# Shaping a nanobody against a carboxymuconolactone decarboxylase family protein

Our starting design is a 112-residue nanobody with no reliably predicted position on its target, a carboxymuconolactone decarboxylase family protein from Actinomycetota.

Starting design: EVQLVESGGGLVQAGGSLRLSCVASGIDVSRQAHAWYRQPPGNERDWVATIAGRRTNYADSVKGRFTVSRDNAKNTLYLQMNSLEPEDTATYYCWDATYDIWGQGTLVTVSS

Target: MARIELIDRKDGLAPGQARLFDWIVGSRGELVRPFQVLLHAPEQAEHIARLGHVVRFESGLDGADRELAILATGRAHGCDYVWDTHVDLARREGTSPEAIDHLDGEVGDLAPREAAILDMVGELCSVSSVSASTFARVESHLGTEGVVELSILVGYYTLLGYAMASFDACRTPSEE

The two are predicted to dock like this:
């Protein structure tokens, strides 16, 4: 189904690919699907993997906000993989059930902080700009550094989504 | 200086349990990804388990038997190993993703 061989085993990889494979498994607990694609370009994949580590583990964003934005970005690009791998993480990090339900197409009340984040993600993904009113709302909750970090996170998950979409790799396996 | 020091290895009979410790210095284990690896005699290092944020992941061969955890107050990572089998015999290493550093390793021998 995917238009590329998904690299899911270390056997037969060149030494640079194998070292990066190990680093990703060590830091993420598995060779996550985007890197099953990106390892075909190992030099670029290394920089993307290092950025992803910072985005996920060395950011000042609250875990609940971070995971909400990840889910929203995945939905904006129609990437079932991102949703399926992050929805339980979002719950564990404290993302509200109401916000998750909202992204899943249900009607639910959002806290002002959640609404601001979702509006910014939606505007970035749909029209590639953020209105002055959405900016002010997000900045009031996250501060200037938080807005910068949120922008990077949306860009990072958009990059991963594009890599997977280019090769028909966004679908979750039916059984694993 | 950033260091990882493993301990708790030893000889154990099949079916037994061991708890490995990895004391970190120069880093805050609560905020970073860390993993346990093992190197069976004459083989390459294999990934065992990862702890990152509130997420834990395990290799299929140890799932249900091993548990990774941390104690932030002691800046220490743990690997609880239950229902040990002779194939679990290896030198166990802890690893930090940010600095890409390894501890010295601690030997676990599981006798049948």
């Amino acid at each position: 189904m995917a238009r590329i061989e998904l690299i899911d085993r270390k056997d037969g990889l060149a030494p640079g690919q194998a070292r990066l494979f190990d680093w990703i498994v060590g830091s993420r607990g598995e060779l996550v699907r985007p890197f099953q694609v990106l390892l075909h370009a190992p030099e670029q994949a290394e920089h993307i993997a290092r950025l992803g580590h910072v985005v996920r583990f060395e950011s000042g964003l609250d875990g609940a906000d971070r995971e909400l934005a990840i889910l929203a970005t995945g939905r904006a690009h129609g990437c079932d993989y991102v949703w399926d791998t992050h929805v339980d993480l979002a719950r564990r990090e404290g993302t509200s059930p109401e916000a998750i339900d909202h992204l899943d197409g249900e009607v639910g009340d959002l806290a002002p902080r959640e609404a601001a984040i979702l509006d910014m993600v939606g505007e970035l993904c749909s029209v590639s700009s953020v209105s002055a009113s959405t900016f002010a709302r997000v900045e009031s909750h996250l501060g200037t550094e938080g807005v910068v970090e949120l922008s990077i996170l949306v860009g990072y998950y958009t990059l991963l989504g594009y890599a997977m979409a280019s090769f028909d790799a966004c679908r979750t396996p039916s059984e694993e | 200086e950033v260091q990882l020091v493993e301990s708790g290895g030893g000889l154990v009979q099949a079916g037994g349990s061991l708890r490995l410790s990895c004391v970190a210095s120069g880093i805050d284990v609560s905020r970073q990804a860390h993993a346990w690896y093992r190197q069976p005699p004459g083989n390459e290092r294999d990934w065992v388990a990862t702890i990152a944020g509130r997420r834990t992941n395990y290799a299929d061969s140890v799932k249900g038997r091993f548990t990774v955890s941390r104690d932030n107050a002691k800046n220490t990572l743990y690997l609880q190993m239950n229902s040990l089998e002779p194939e679990d015999t290896a030198t166990y290493y802890c690893w930090d993703a940010t600095y890409d550093i390894w501890g010295q390793g601690t030997l676990v021998t599981v006798s049948s």

Every structure and every change in binding here is computed, and none is measured in the lab. Residues are numbered sequentially along each chain, without an antibody numbering scheme. Each variant is built on, and compared with, the parent sequence, meaning the best design so far.

## T50N+A52W+W95V

What do you predict T50N+A52W+W95V does to complex formation?

Result: Complex formation is predicted to be disfavoured. The binder gains an amide and a bulky ring in CDR2 and gives up a ring in CDR3. Neither design is placed reliably, so contacts cannot explain the decline.

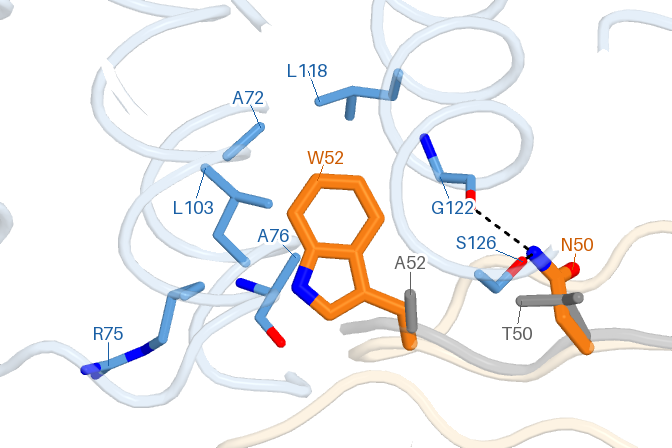
A52W and T50N near target R75, L118 and G122, with the old binder laid onto the new pose, old side chains gray, new ones orange and target residues blue. Only one of the repeated predictions is pictured each time, with dashes for its possible hydrogen bonds; the text counts only contacts that most of the models share.

## T50L+D100M

Is T50L+D100M enhancing, neutral or detrimental for affinity?

Result: Detrimental, by prediction. Hydrophobic side chains replace a hydroxyl in CDR2 and a negative charge in CDR3, and the binder still finds no definite site.

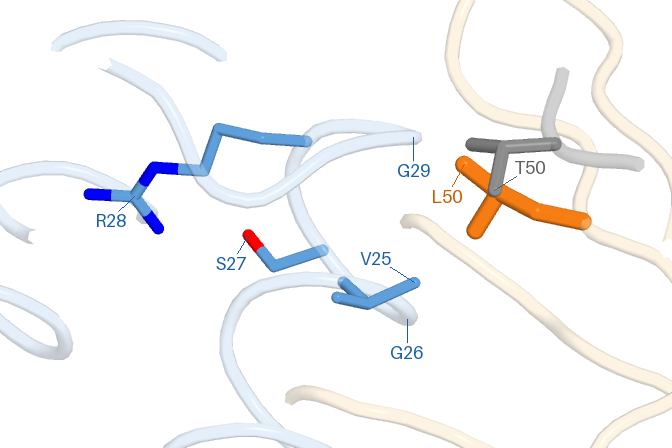
T50L beside the target stretch from V25 to G29.

## R54K+A97V

If we swap in R54K+A97V, does the binder hold onto the target any differently?

Result: Yes, it is expected to lose hold. These mutations are mild, keeping a positive charge in CDR2 and enlarging a small CDR3 residue, but there is no dependable pose in which to interpret them.

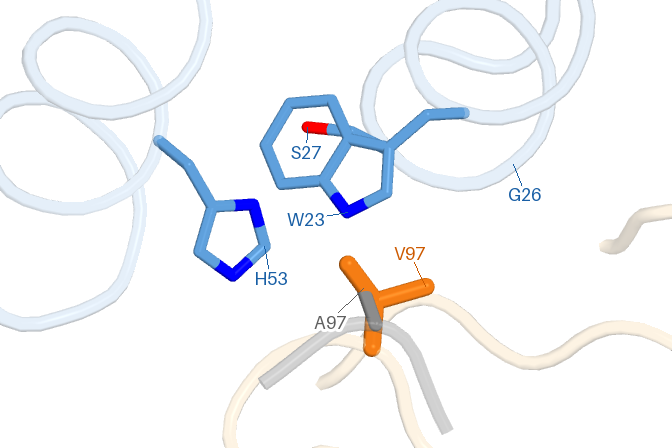
A97V with target W23, G26, S27 and H53.

## A33L+T50N+R54S

Is binding worse or better with A33L+T50N+R54S?

Result: Worse, as modelled. CDR1 gains hydrophobic bulk, while CDR2 gains an amide and loses a charge. Placement remains uncertain, and so does the cause.

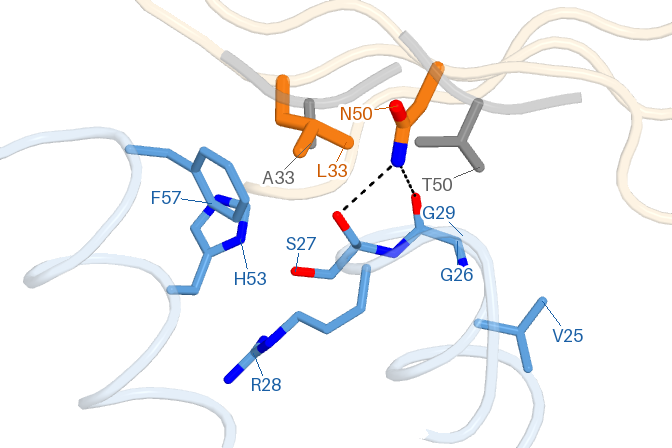
T50N and A33L with target G26, S27, H53 and F57.

## R31D+A33Y+H34N

If the binder carries R31D+A33Y+H34N, does binding get stronger?

Result: No, it is predicted to weaken. CDR1 takes a charge reversal, a large aromatic ring and an amide all at once, without settling on the target. The starting design is still our parent sequence.

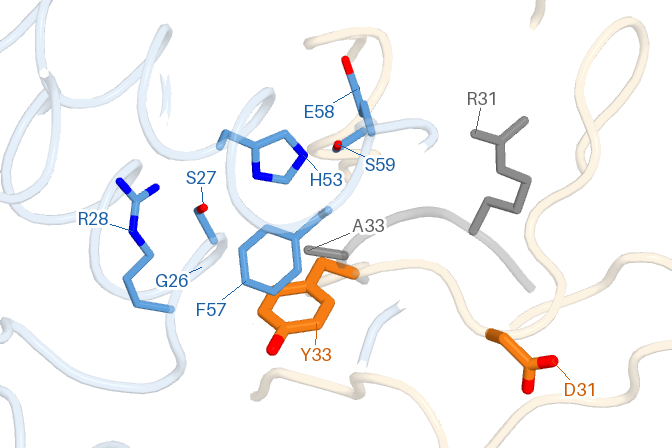
A33Y and R31D with target H53, F57 and E58.

## G53N+D100G

Does G53N+D100G show enhanced affinity over the parent sequence?

Result: No, computed affinity is diminished. Removing a glycine from CDR2 and adding one to CDR3 could alter the flexibility of both loops, but we have no trustworthy contacts to check that against.

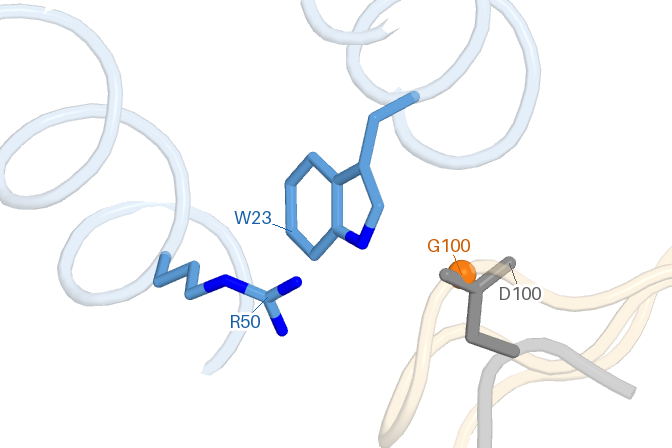
D100G with target W23 and R50.

## R54G+N57D

How do you expect R54G+N57D to affect complex formation?

Result: It is predicted to leave complex formation about the same. In this variant, binder D57 rests against target G29, while binder G54 has no consistent partner. That contact brings no evident advantage, and neither mutation is kept.

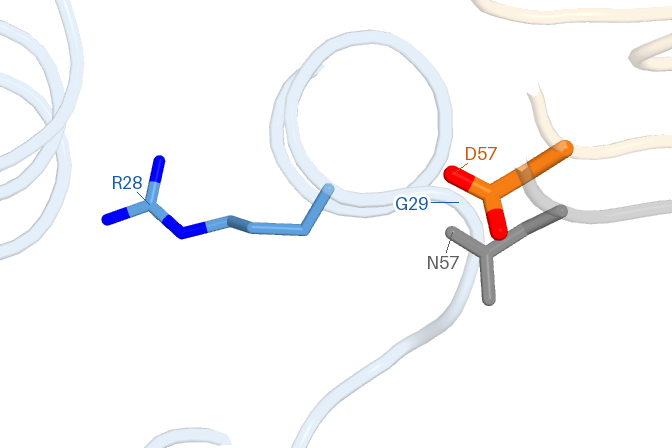
N57D beside target R28 and G29.

## A33S+N57M

How would you classify A33S+N57M: enhancing, neutral or detrimental?

Result: Enhancing, in the prediction, and the binder now has a defined pose. In CDR1, S33 lies against target H53 and hydrogen-bonds to both H53 and E58, with a backbone bond to E58 as well. In CDR2, M57 nestles against target R28 and F57.

Serine offers a hydrogen-bonding group that alanine lacks while adding little bulk, and flexible, nonpolar methionine plausibly suits an aromatic ring and an arginine's long stem. We cannot divide the credit between them. Both enter the parent sequence.

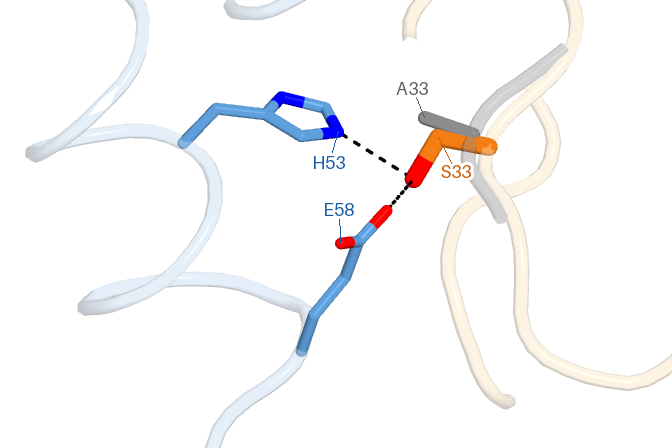
A33S with target H53 and E58, the old binder laid onto the new pose.

## Q32E+D100E

Does Q32E+D100E change how the binder holds the target?

Result: Yes, its predicted hold is far weaker, and the pose becomes uncertain. In the parent sequence, Q32 only grazes target E58, whereas D100 makes a salt bridge and a backbone hydrogen bond to target R19 and leans on W23. Glutamate keeps the charge at 100, but its extra length may spoil that geometry. Binder E32 may also be repelled by target E58.

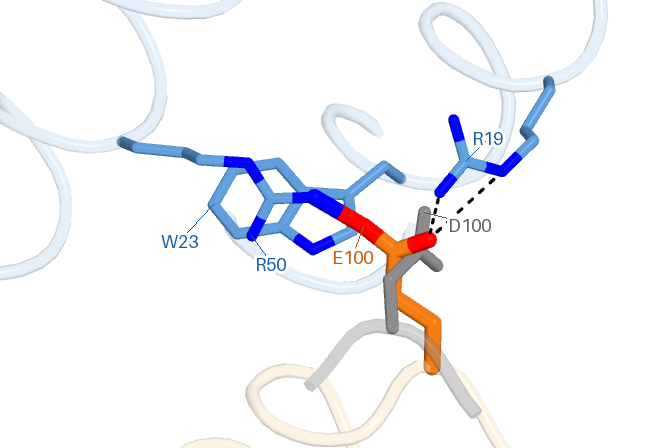
D100E with target R19, W23 and R50.

## R31F+W95I

Is binding to the target worse or better with R31F+W95I?

Result: Far worse, as computed, with no reliable placement left. Binder R31 has only a glancing contact with target E58 to lose, but W95 lies against target W23 and G26. Isoleucine probably cannot cover the surface that tryptophan's broad ring does, although the new phenylalanine may share the blame.

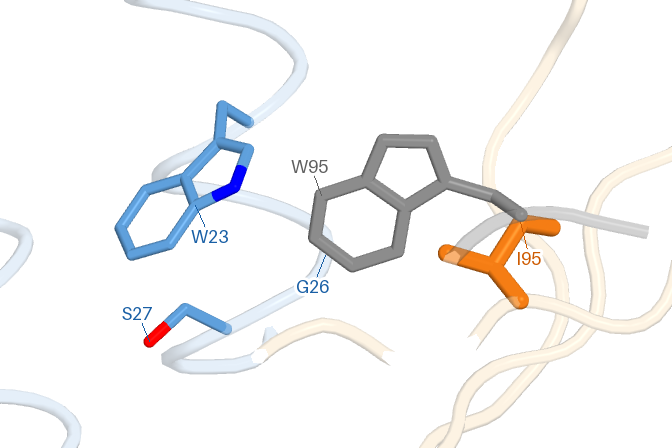
W95I with target W23, G26 and S27.

## G53D+D100Y

Would G53D+D100Y strengthen binding?

Result: No, modelled binding weakens sharply, and the binder loses its defined position. Tyrosine cannot reproduce the salt bridge from binder D100 to target R19. Meanwhile binder G53, which just brushes target F57, acquires a charge that may sit poorly beside that ring.

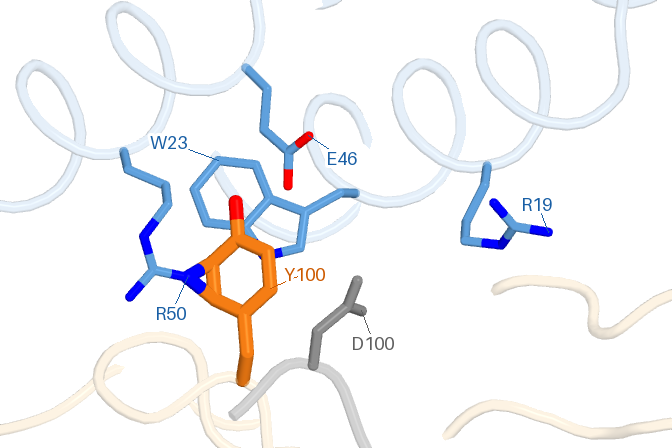
D100Y with target R19, W23, E46 and R50.

## A52V+R55Y

Is affinity enhanced over the parent sequence with A52V+R55Y?

Result: Yes, predicted affinity is enhanced. Binder R55 touches target L89 but sits close to another positive charge, target R56. Tyrosine removes that pairing and hydrogen-bonds to target E93. At binder position 52, valine keeps alanine's contact with target F57 and offers more nonpolar surface.

Elsewhere, binder S33 now touches target S27 and bonds to its backbone, and binder A35 meets target G26. Relief of repulsion and closer packing may both contribute. We carry both mutations forward.

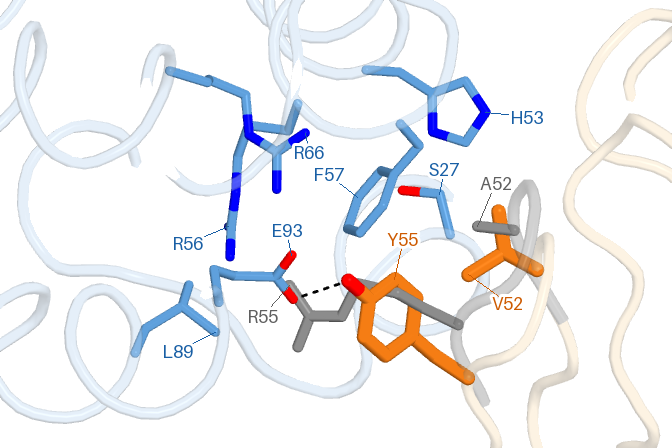
R55Y and A52V with target R56, F57, L89 and E93.

## S33A+Y55V+W95F

What happens to complex formation with S33A+Y55V+W95F?

Result: It is predicted to be strongly disfavoured. Binder A33 still touches target S27 but loses the hydrogen bond to its backbone. V55 gives up the bond to target E93 and scarcely reaches L89 and R92. F95 keeps target W23 and G26 but loses S27.

Other CDR3 contacts shift too. Binder A97 and T98 lose their backbone bonds to target R50, the first now touching target S27 and the second bonding to H53 and E58. These gains apparently fail to make up for trimming three interface side chains.

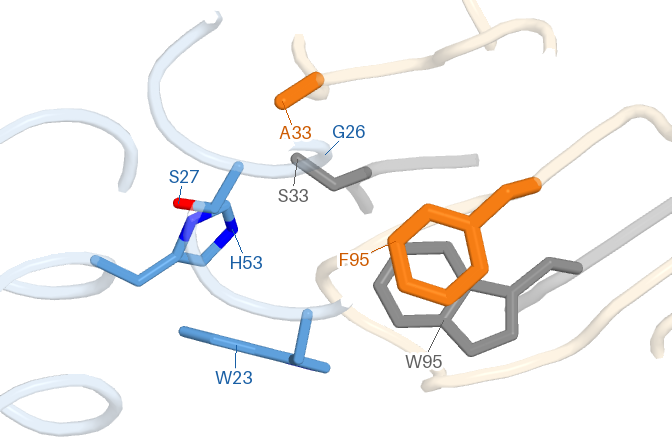
S33A and W95F with target W23, G26, S27 and H53.

## R31N+D100Y

Would you call R31N+D100Y enhancing, neutral or detrimental?

Result: Severely detrimental to computed affinity, leaving no dependable pose. Binder R31 is marginal against target E58, while D100 pairs with target R19 and touches W23. Losing the salt bridge is the likelier cause, though this variant does not isolate it.

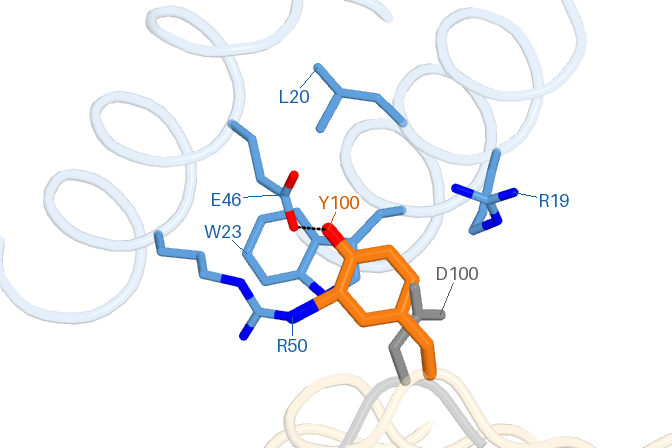
D100Y with target R19, L20, W23 and R50.

## S33A+T98M+D100N

With S33A+T98M+D100N swapped in, does the binder hold on any differently?

Result: Yes, it is expected to lose much of its hold, and its placement becomes unclear. Alanine removes the hydroxyl beside target S27, and asparagine, though shaped like aspartate, lacks the charge to pair with target R19. Binder T98 bonds to target R50 through its backbone, so methionine's part is harder to infer.

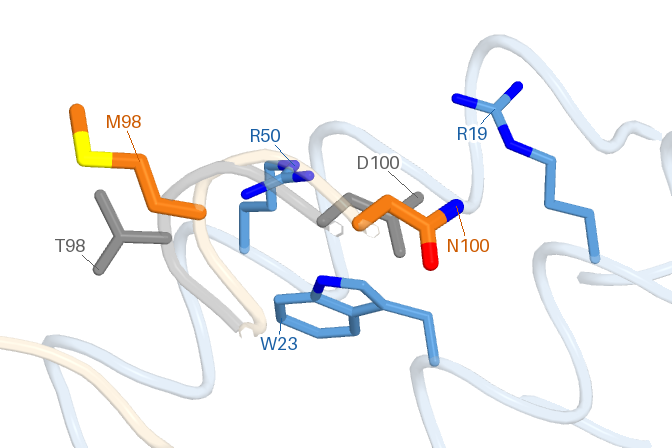
D100N and T98M with target R19, W23 and R50.

## H34L+A97L+T98D

With H34L+A97L+T98D, is binding worse or better?

Result: Better, by prediction. Binder L97 keeps alanine's backbone bond and packing with target W23 and also reaches G26, while binder L34, like the histidine it replaces, has no regular target partner. Binder S33 gains a hydrogen bond to target E58, and framework E44 meets target K10.

There are apparent costs. Binder positions 97 and 98 lose their backbone bonds to target R50, S33 leaves target S27, and A35 leaves target G26. Binder D98 and E44 also approach like charges, target E58 and D11 respectively. Leucine's extra packing may help, but the contacts do not clearly explain the net gain. All three mutations are kept.

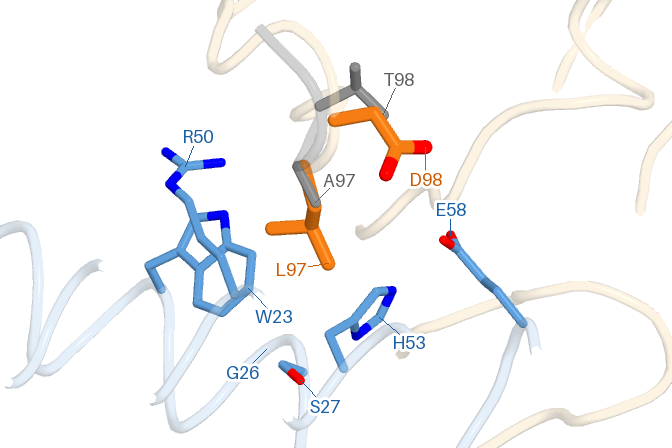
A97L and T98D with target W23, G26, R50 and E58.

## A33S+H34L+A52V+R55Y+N57M+A97L+T98D

These seven mutations give the best design overall, with a confidently modelled interface and far better predicted binding than the start.

Final design: EVQLVESGGGLVQAGGSLRLSCVASGIDVSRQSLAWYRQPPGNERDWVATIVGRYTMYADSVKGRFTVSRDNAKNTLYLQMNSLEPEDTATYYCWDLDYDIWGQGTLVTVSS

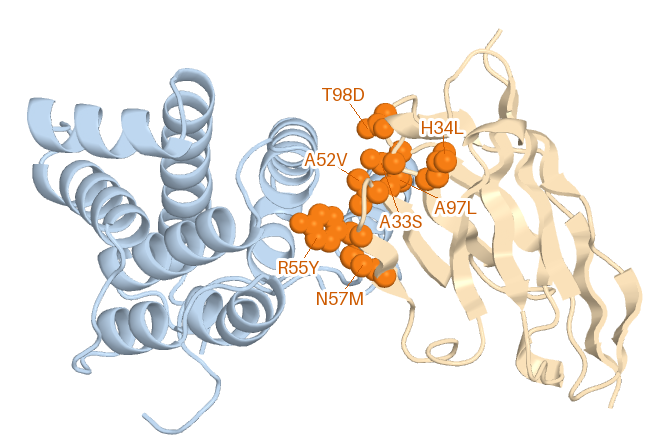
The whole final complex, with the target pale blue, the binder pale orange and side chains that differ from the start as orange spheres.

## What does this target want from a binder?

Along the target helix bearing R19, D22, W23 and G26, the predictions favour broad nonpolar side chains and a short acid in CDR3. Binder W95 covers target R19, D22 and W23, L97 lies against W23 and G26, and D100 forms the salt bridge to R19. Binder Y37, W47 and T50 add packing and hydrogen bonds along the same stretch, while E44 and R45 engage target K10.

Around target F57, they favour the nonpolar binder residues V52 and M57, together with Y55, which touches that ring and hydrogen-bonds to target R66 and E93. Binder R54 adds a salt bridge to E93. Facing target H53 and E58, they favour a small hydrogen-bonding side chain, serine, at binder position 33.

The predictions argue against shrinking binder W95, replacing D100 even with glutamate or asparagine, removing the S33 hydroxyl, or placing a positive charge beside target R56. Each of these preferences is an inference, since every variant changes several residues together.